# Designing a minibinder for a Pseudomonas HigA antidote protein

The target is an addiction module antidote protein of the HigA family, from Pseudomonas.

Target sequence: MIKNGMPPIHPGEILRGEFLVPLQTDTIAFAERLGVPAATVEAVVNERAPVTPELASKLAAHFKTSEGFWLSLQATCDERVAAVAQQAAETKPACGLKQ

Starting binder sequence: MKRRFSVQLDGQTLRAIVIDREEDEEARRYFVMVTRYRPELNEIHVLAMNIEIRHDGGVEVEIIEGGQMTLEEIAEIIRQVIAWLEANP

A model of the two together, with the target as the first chain:
Amino acid sequence: MIKNGMPPIHPGEILRGEFLVPLQTDTIAFAERLGVPAATVEAVVNERAPVTPELASKLAAHFKTSEGFWLSLQATCDERVAAVAQQAAETKPACGLKQ
Amino acid sequence: MKRRFSVQLDGQTLRAIVIDREEDEEARRYFVMVTRYRPELNEIHVLAMNIEIRHDGGVEVEIIEGGQMTLEEIAEIIRQVIAWLEANP
């Protein structure tokens, strides 16, 4: 049974696994279409950087979702990382939050 | 844990993911996201939901994102998702 203690899903995993892979779109081509540096997209899909409000706006415009969808995914990840960090002596956070 | 399965809509197979959330004495709770590739548009359409399946059999669905799909499409997807969750608790 899966419990509340499972690692949070990073928005970058959702972006990569449920959007970019099915669209057969590499990160360089995707970044060009968004108007952002390729390194920005690479960092997010590898779960090393958060989805910022600026990126959420561009993702929403590109995929025709709400900005709130992406921001909610990031906020949930941040809350989970913070919760895990408060218990910090026992586990390392799985979410790639930066600031 | 993220689990994957498929949903059928208008002869197309859609990708579904399930993230198991908390379970207590009242309910099992899930986040579910279903994506539909629209090749004619080269787009991914999204339905994202929080689903609570009560141990007494009641089901509650909160739609987080779904504006690219019709209510008929959403209802059919929800029906299949709930059936899958009940078979794969």
């Amino acid at each position: 049974m899966i419990k509340n203690g499972m690692p949070p899903i990073h928005p970058g995993e959702i972006l990569r696994g449920e959007f970019l892979v099915p669209l057969q779109t590499d990160t360089i081509a995707f970044a060009e279409r968004l108007g952002v540096p390729a390194a920005t997209v690479e960092a997010v899909v590898n779960e090393r950087a958060p989805v910022t409000p600026e990126l959420a706006s561009k993702l929403a415009a590109h995929f025709k979702t709400s900005e709130g969808f992406w921001l909610s995914l990031q906020a949930t990840c941040d809350e989970r990382v913070a919760a895990v960090a408060q218990q910090a002596a026992e586990t390392k956070p799985a979410c790639g939050l930066k600031q | 844990m993220k689990r994957r399965f498929s949903v059928q809509l208008d002869g197309q197979t859609l990708r579904a993911i399930v993230i198991d959330r908390e379970e207590d004495e009242e309910a099992r709770r899930y986040f579910v996201m279903v994506t539909r590739y629209r090749p004619e548009l080269n787009e991914i359409h999204v339905l994202a939901m929080n689903i609570e399946i009560r141990h007494d059999g009641g089901v509650e669905v909160e739609i987080i994102e779904g504006g690219q799909m019709t209510l008929e499409e959403i209802a059919e997807i929800i029906r299949q998702v709930i059936a899958w969750l009940e078979a794969n608790p």

All structures here are computed, and every change in binding is a prediction rather than a measurement.

## The binder's sheet and the target's helices

Trial 1. Binder Lys2 forms a salt bridge with target Glu13, Ile44 rests against target Phe19 and Leu23, and Glu65 touches target Thr65 and Phe69 while hydrogen bonding to Ser66. What does Lys2Phe/Ile44Asn/Glu65Met do?

Result: Predicted affinity decreases sharply, and the starting design remains the current lead. No reliable complex emerges. Polar asparagine plausibly suits the hydrophobic patch poorly, but the other edits also remove interactions.

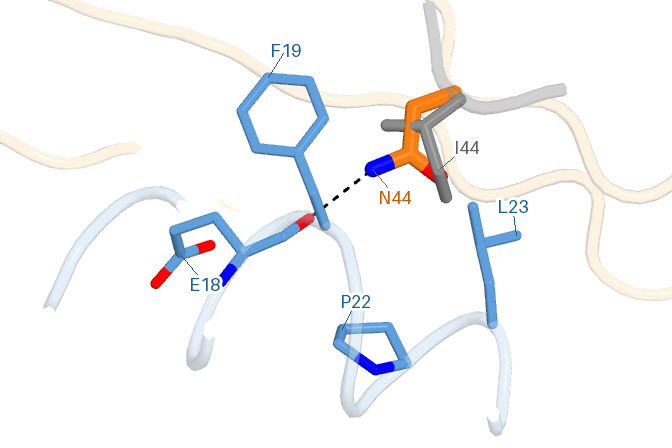
Ile44Asn beside target Phe19 and Leu23, with the old side chain gray, the new one orange and target residues blue. Here and below, any dashes link polar atoms that lie close in one sampled model; the discussion ignores those that don't recur across predictions.

Trial 2. Binder Met33, on the third strand, lies against target Ile14, Glu18 and Phe69. How does Met33Phe/Glu65Ile fare, given that it also replaces the hydrogen-bonding glutamate?

Result: The pair is predicted to be tolerated, without displacing the current lead. Phe33 retains target Ile14 and Phe69, while Ile65 touches target Thr65, Ser66 and Phe69 without hydrogen bonds. Nonpolar contact may compensate for their loss.

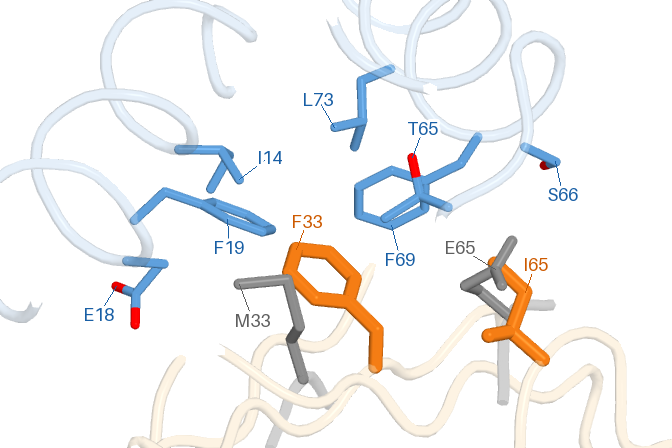
Met33Phe/Glu65Ile with target Ile14, Thr65, Ser66 and Phe69.

Trial 3. In a binder loop, Gln68 touches target Lys64 and hydrogen bonds to the backbone of target Phe63. What follows from Met33Lys/Gln68Arg?

Result: Predicted binding is much weaker, and the edits are dropped. The binder cannot be placed reliably. Lysine probably brings charge into a largely hydrophobic site, and arginine may also repel target Lys64.

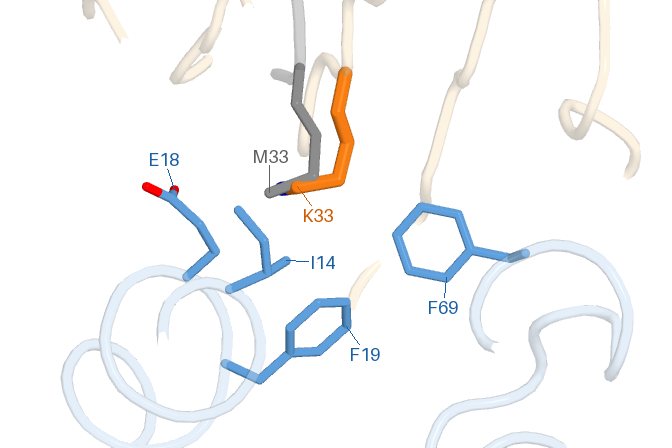
Met33Lys among target Ile14, Glu18, Phe19 and Phe69.

Trial 4. Binder Ile17 leans on target Glu18, and Glu65 hydrogen bonds to target Ser66. What is the effect of Ile17Leu/Glu65Gln?

Result: Predicted affinity is about unchanged, so the current lead stays. Leu17 still meets target Glu18, and Gln65 reproduces the glutamate's contacts, hydrogen bonds included. Position 65 apparently does not need a negative charge.

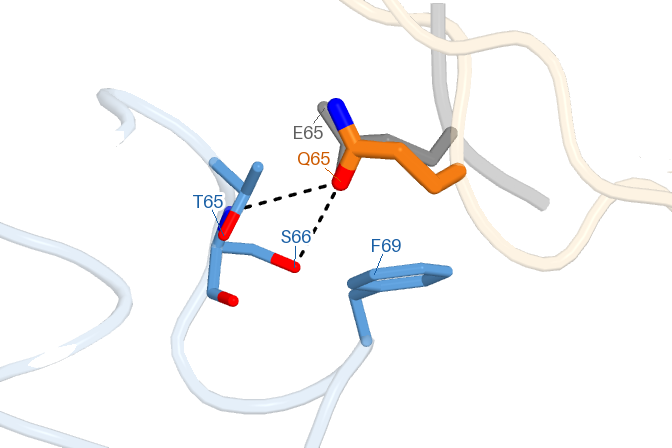
Glu65Gln beside target Thr65, Ser66 and Phe69.

Trial 5. Binder Glu43 forms a salt bridge with target Lys64, and Met33 reaches target Ile14, Glu18 and Phe69. What happens with Met33Tyr/Glu43Asp?

Result: This is predicted to impair binding severely and is discarded. Tyr33 loses target Phe69, and the shorter Asp43 has no lasting contact. Since phenylalanine was accepted at 33, the hydroxyl may be unwelcome, though the aspartate could also be responsible.

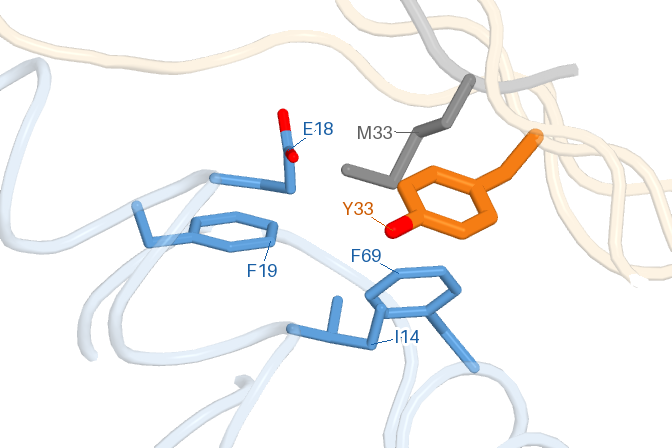
Met33Tyr among target Ile14, Glu18, Phe19 and Phe69.

## Across the strands

Trial 6. Neither binder Gln8, on the first strand, nor Met49, on the fourth, touches the target consistently. Does Gln8Glu/Met49Phe matter?

Result: Predicted affinity increases, and this becomes the current lead. Neither new residue engages the target. Elsewhere, binder Arg4 and Arg21 gain salt bridges with target Glu13 and Glu79, and binder Ile19 reaches target Thr76. The effect seems indirect and cannot be assigned to either edit.

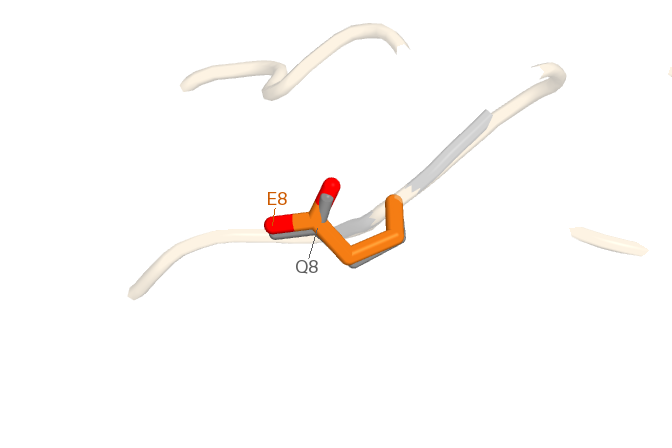
Gln8Glu, with the old binder laid onto the new pose and no target residue near enough to draw.

Trial 7. Binder Tyr37 rests on target Leu23, and Glu65 still sits by target Ser66. How does Tyr37Glu/Glu65Leu compare?

Result: The pair is expected to hurt considerably and is not kept. Glu37 merely grazes target Pro22, while Leu65 touches target Thr65 and Phe69 without hydrogen bonding. Isoleucine was accepted at 65, so exchanging the ring over target Leu23 for a charge is the likelier cause.

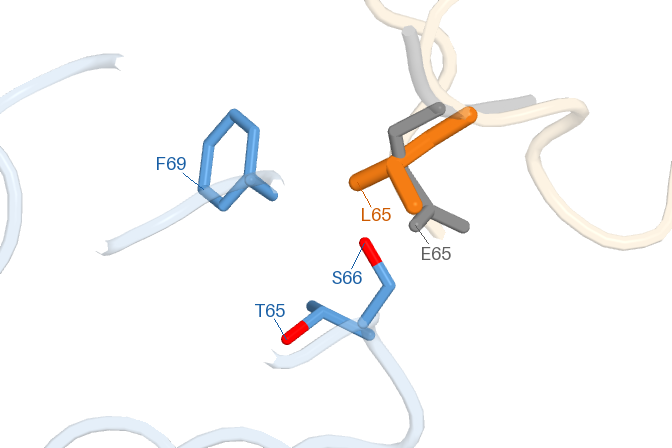
Glu65Leu beside target Thr65, Ser66 and Phe69.

Trial 8. In the current lead, Met33 contacts target Ile14 and Phe69, and Glu43 pairs with target Lys64. What comes of Met33Arg/Glu43Gln?

Result: The edits are predicted to be highly damaging and are left behind. No dependable binding arrangement is found. As with lysine, charge at 33 probably conflicts with its hydrophobic surroundings, although glutamine also cannot form the salt bridge.

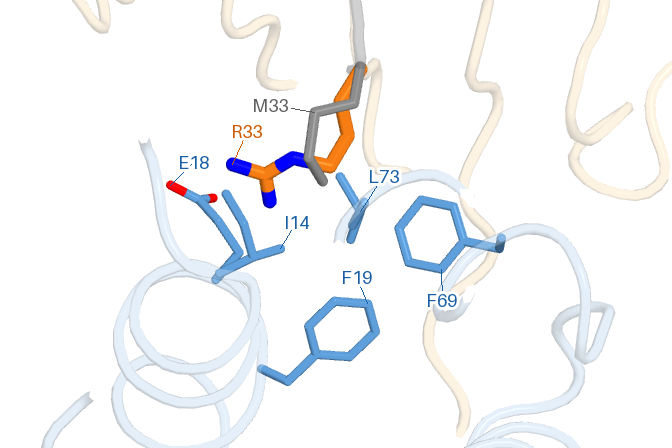
Met33Arg among target Ile14, Phe19, Phe69 and Leu73.

Trial 9. On the binder's fourth strand, Ala48 touches target Phe69, while His45 has no regular partner on the target. What does His45Gln/Ala48Ile bring?

Result: It is predicted to improve binding and becomes the current lead. Ile48 keeps target Phe69, and Gln45 stays unengaged. Binder Val18 and Arg21 now meet target Met6, and binder Ile19 trades target Ile9 and Thr76 for Leu73. A slightly different fit may explain the gain, but neither edit is isolated.

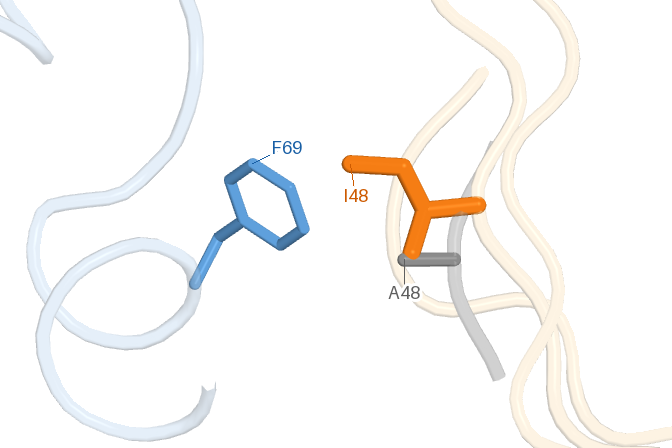
Ala48Ile beside target Phe69.

## The second strand and the rim

Trial 10. Binder Glu23 shares a backbone hydrogen bond with target Lys3, and Tyr37 covers target Leu23. What is the outcome of Glu23Lys/Tyr37Phe?

Result: Predicted affinity falls steeply, so the current lead stands. Phe37 touches target Pro22 and Leu23, but Lys23 disengages. The binder repositions, and its Met1 and Arg3 release target Met6. Reversing the charge near target Lys3 may unsettle this edge.

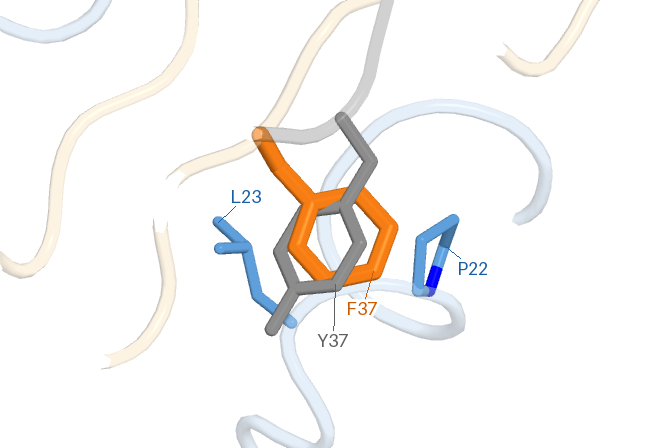
Tyr37Phe beside target Pro22 and Leu23.

Trial 11. Binder Ile17 now only brushes target Ile9, Ile14 and Glu18, and Gly67 lies in a loop without persistent target contact. What does Ile17Val/Gly67Lys change?

Result: Predicted binding is essentially the same, and the edits are not adopted. Val17 settles against target Glu18, binder Met33 regains target Ile14, and Lys67 finds no partner. A smaller branched side chain seems sufficient at 17.

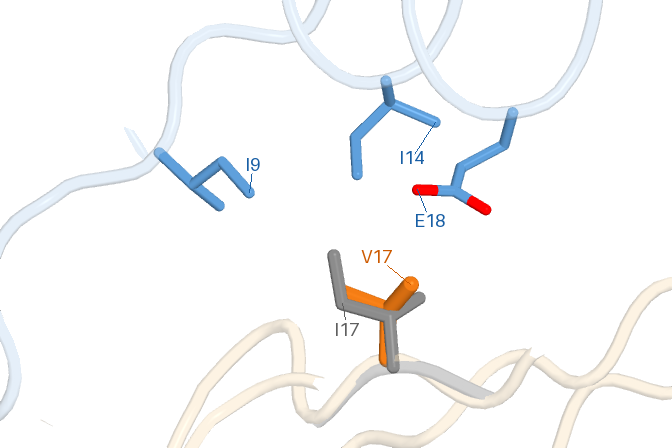
Ile17Val near target Ile9, Ile14 and Glu18.

Trial 12. Binder Ile74 sits in a helix and does not engage the target. What if it changes along with Ile17, as Ile17Val/Ile74Met?

Result: This is predicted to be neutral, leaving the current lead in place. Val17 again meets target Glu18, and Met74 remains out of contact. Valine alone probably makes little difference.

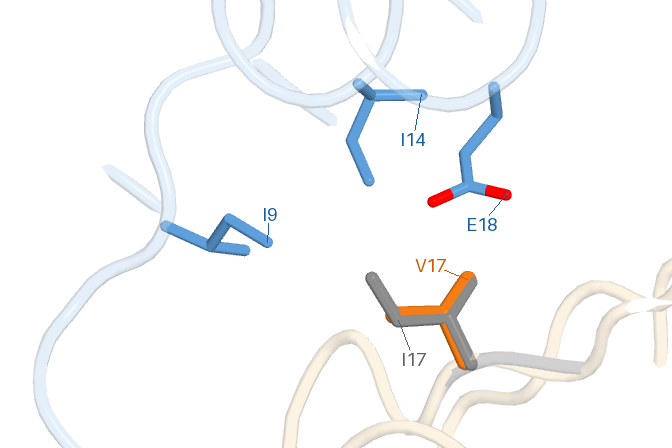
Ile17Val with target Ile9, Ile14 and Glu18.

Trial 13. Binder Glu22 forms a salt bridge with target Arg80 but lies near the like charge of target Glu79. Binder Val46 rests against target Phe19. How does Glu22Ser/Val46Ala fare?

Result: Predicted binding is far weaker, and both edits are set aside. Ser22 loses contact, Ala46 touches target Phe69 instead of Phe19, and binder Arg3 lets go of target Met6, Pro7 and Ile9. Any relief from repulsion seems outweighed by the lost salt bridge, the reduced hydrophobic bulk, or both.

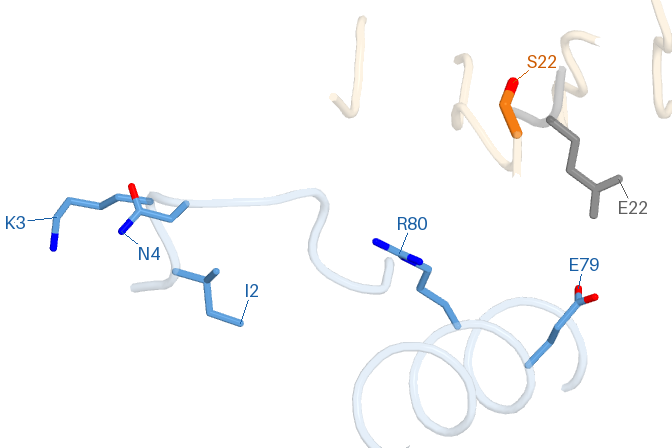
Glu22Ser near target Ile2, Lys3, Glu79 and Arg80.

Trial 14. Binder Arg15 forms a salt bridge with target Glu18, and Glu23 bonds to the backbone of target Lys3. What follows from Arg15Gln/Glu23Leu?

Result: The pair is expected to hurt and is not carried forward. Neither replacement holds a target contact, and the binder again moves and loosens its grip on target Met6. Both replacements of Glu23 accompany such movement, suggesting that its side chain helps position the backbone, though losing Arg15 may contribute here.

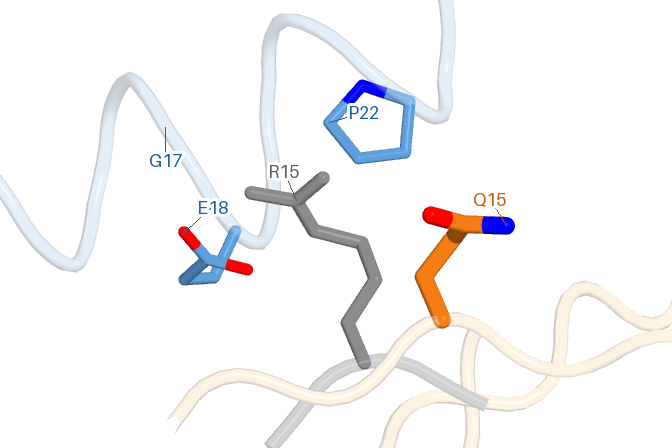
Arg15Gln near target Gly17, Glu18 and Pro22.

Trial 15. Binder Arg3 lies against target Met6 and Ile9 and hydrogen bonds to the backbone of target Pro7. Binder Asn42 skims target Leu23, and Glu65 bonds to target Ser66. What does Arg3Met/Asn42Trp/Glu65Ser do?

Result: Predicted affinity decreases greatly, and the current lead is retained. Trp42 reaches target Leu23 and Arg33, but Met3 only grazes target Met6 and Ser65 loses contact. The added bulk apparently cannot offset weakening both other sites.

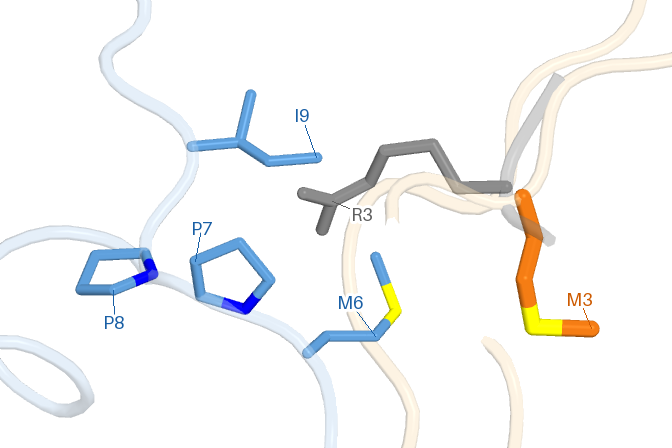
Arg3Met beside target Met6, Pro7, Pro8 and Ile9.

Trial 16. Binder Ile17 lightly touches target Ile9, Ile14 and Glu18, Ile48 contacts target Phe69, and Glu60, on the fifth strand, has no stable target contact. What is the effect of Ile17Val/Ile48Ala/Glu60Arg?

Result: The combination is predicted to be strongly advantageous and becomes the current lead. Val17 meets target Glu18, Ala48 still touches target Phe69, and Arg60 stays unengaged. Binder Ile19 gains target Ile9 and Ile14, while binder Phe31 exchanges target Phe69 for Ser72. Val17 made little difference earlier, which points to the other edits or the combination, but the contacts do not explain so large a gain.

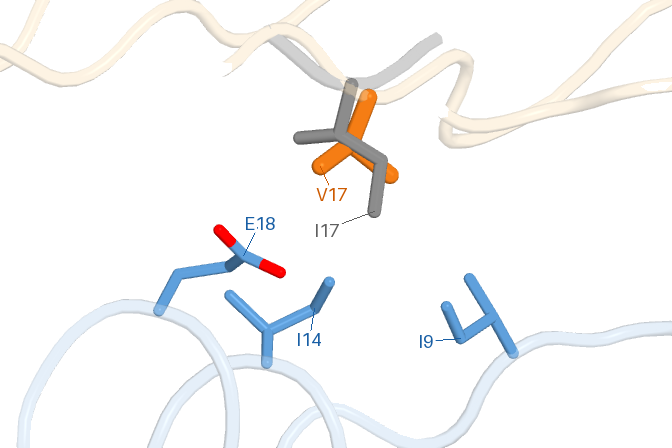
Ile17Val beside target Ile9, Ile14 and Glu18.

## The whole interface

The design from trial 16 is the best overall, with much stronger predicted binding than the start and a confidently modelled interface. It carries Gln8Glu/Ile17Val/His45Gln/Met49Phe/Glu60Arg, with position 48 back to alanine.

Final binder sequence: MKRRFSVELDGQTLRAVVIDREEDEEARRYFVMVTRYRPELNEIQVLAFNIEIRHDGGVRVEIIEGGQMTLEEIAEIIRQVIAWLEANP

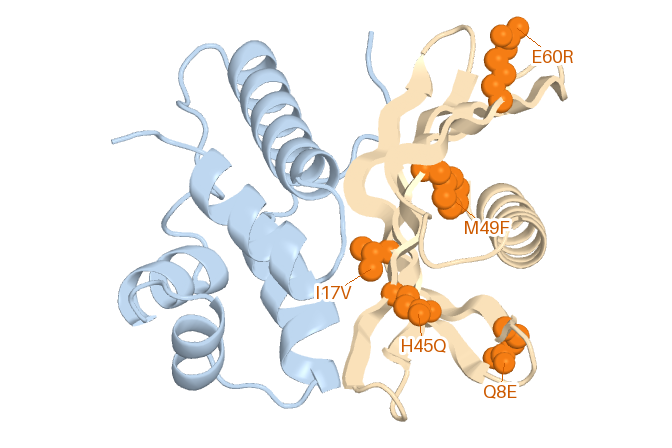
The final complex, with the target pale blue, the binder pale orange and side chains that differ from the start as orange spheres.

The predictions favor a hydrophobic sheet face, with binder Ile19, Phe31, Met33, Tyr37, Ile44, Val46 and Ala48 covering target Ile9, Ile14, Phe19, Leu23, Phe69 and Leu73. Methionine or phenylalanine suits position 33, valine is enough at 17, and alanine is enough at 48.

Around that face, they favor complementary charges: binder Arg4 for target Glu13 and Glu18, Arg15 for target Glu18, Asp20 and Glu22 for target Arg80, and Glu43 for target Lys64. Binder Arg3 and Glu23 hold the target's N-terminal loop. At position 65, glutamate or glutamine hydrogen bonds to target Ser66, although isoleucine is also tolerated.

Edits to avoid, all seen only in combination, include lysine, arginine or tyrosine at 33, glutamate at 37, asparagine at 44, alanine at 46, and replacement of Arg3, Glu22 or Glu23. Finally, every predicted gain includes an edit outside the direct contacts, so those positions deserve exploring while the hydrophobic face and its polar border are preserved.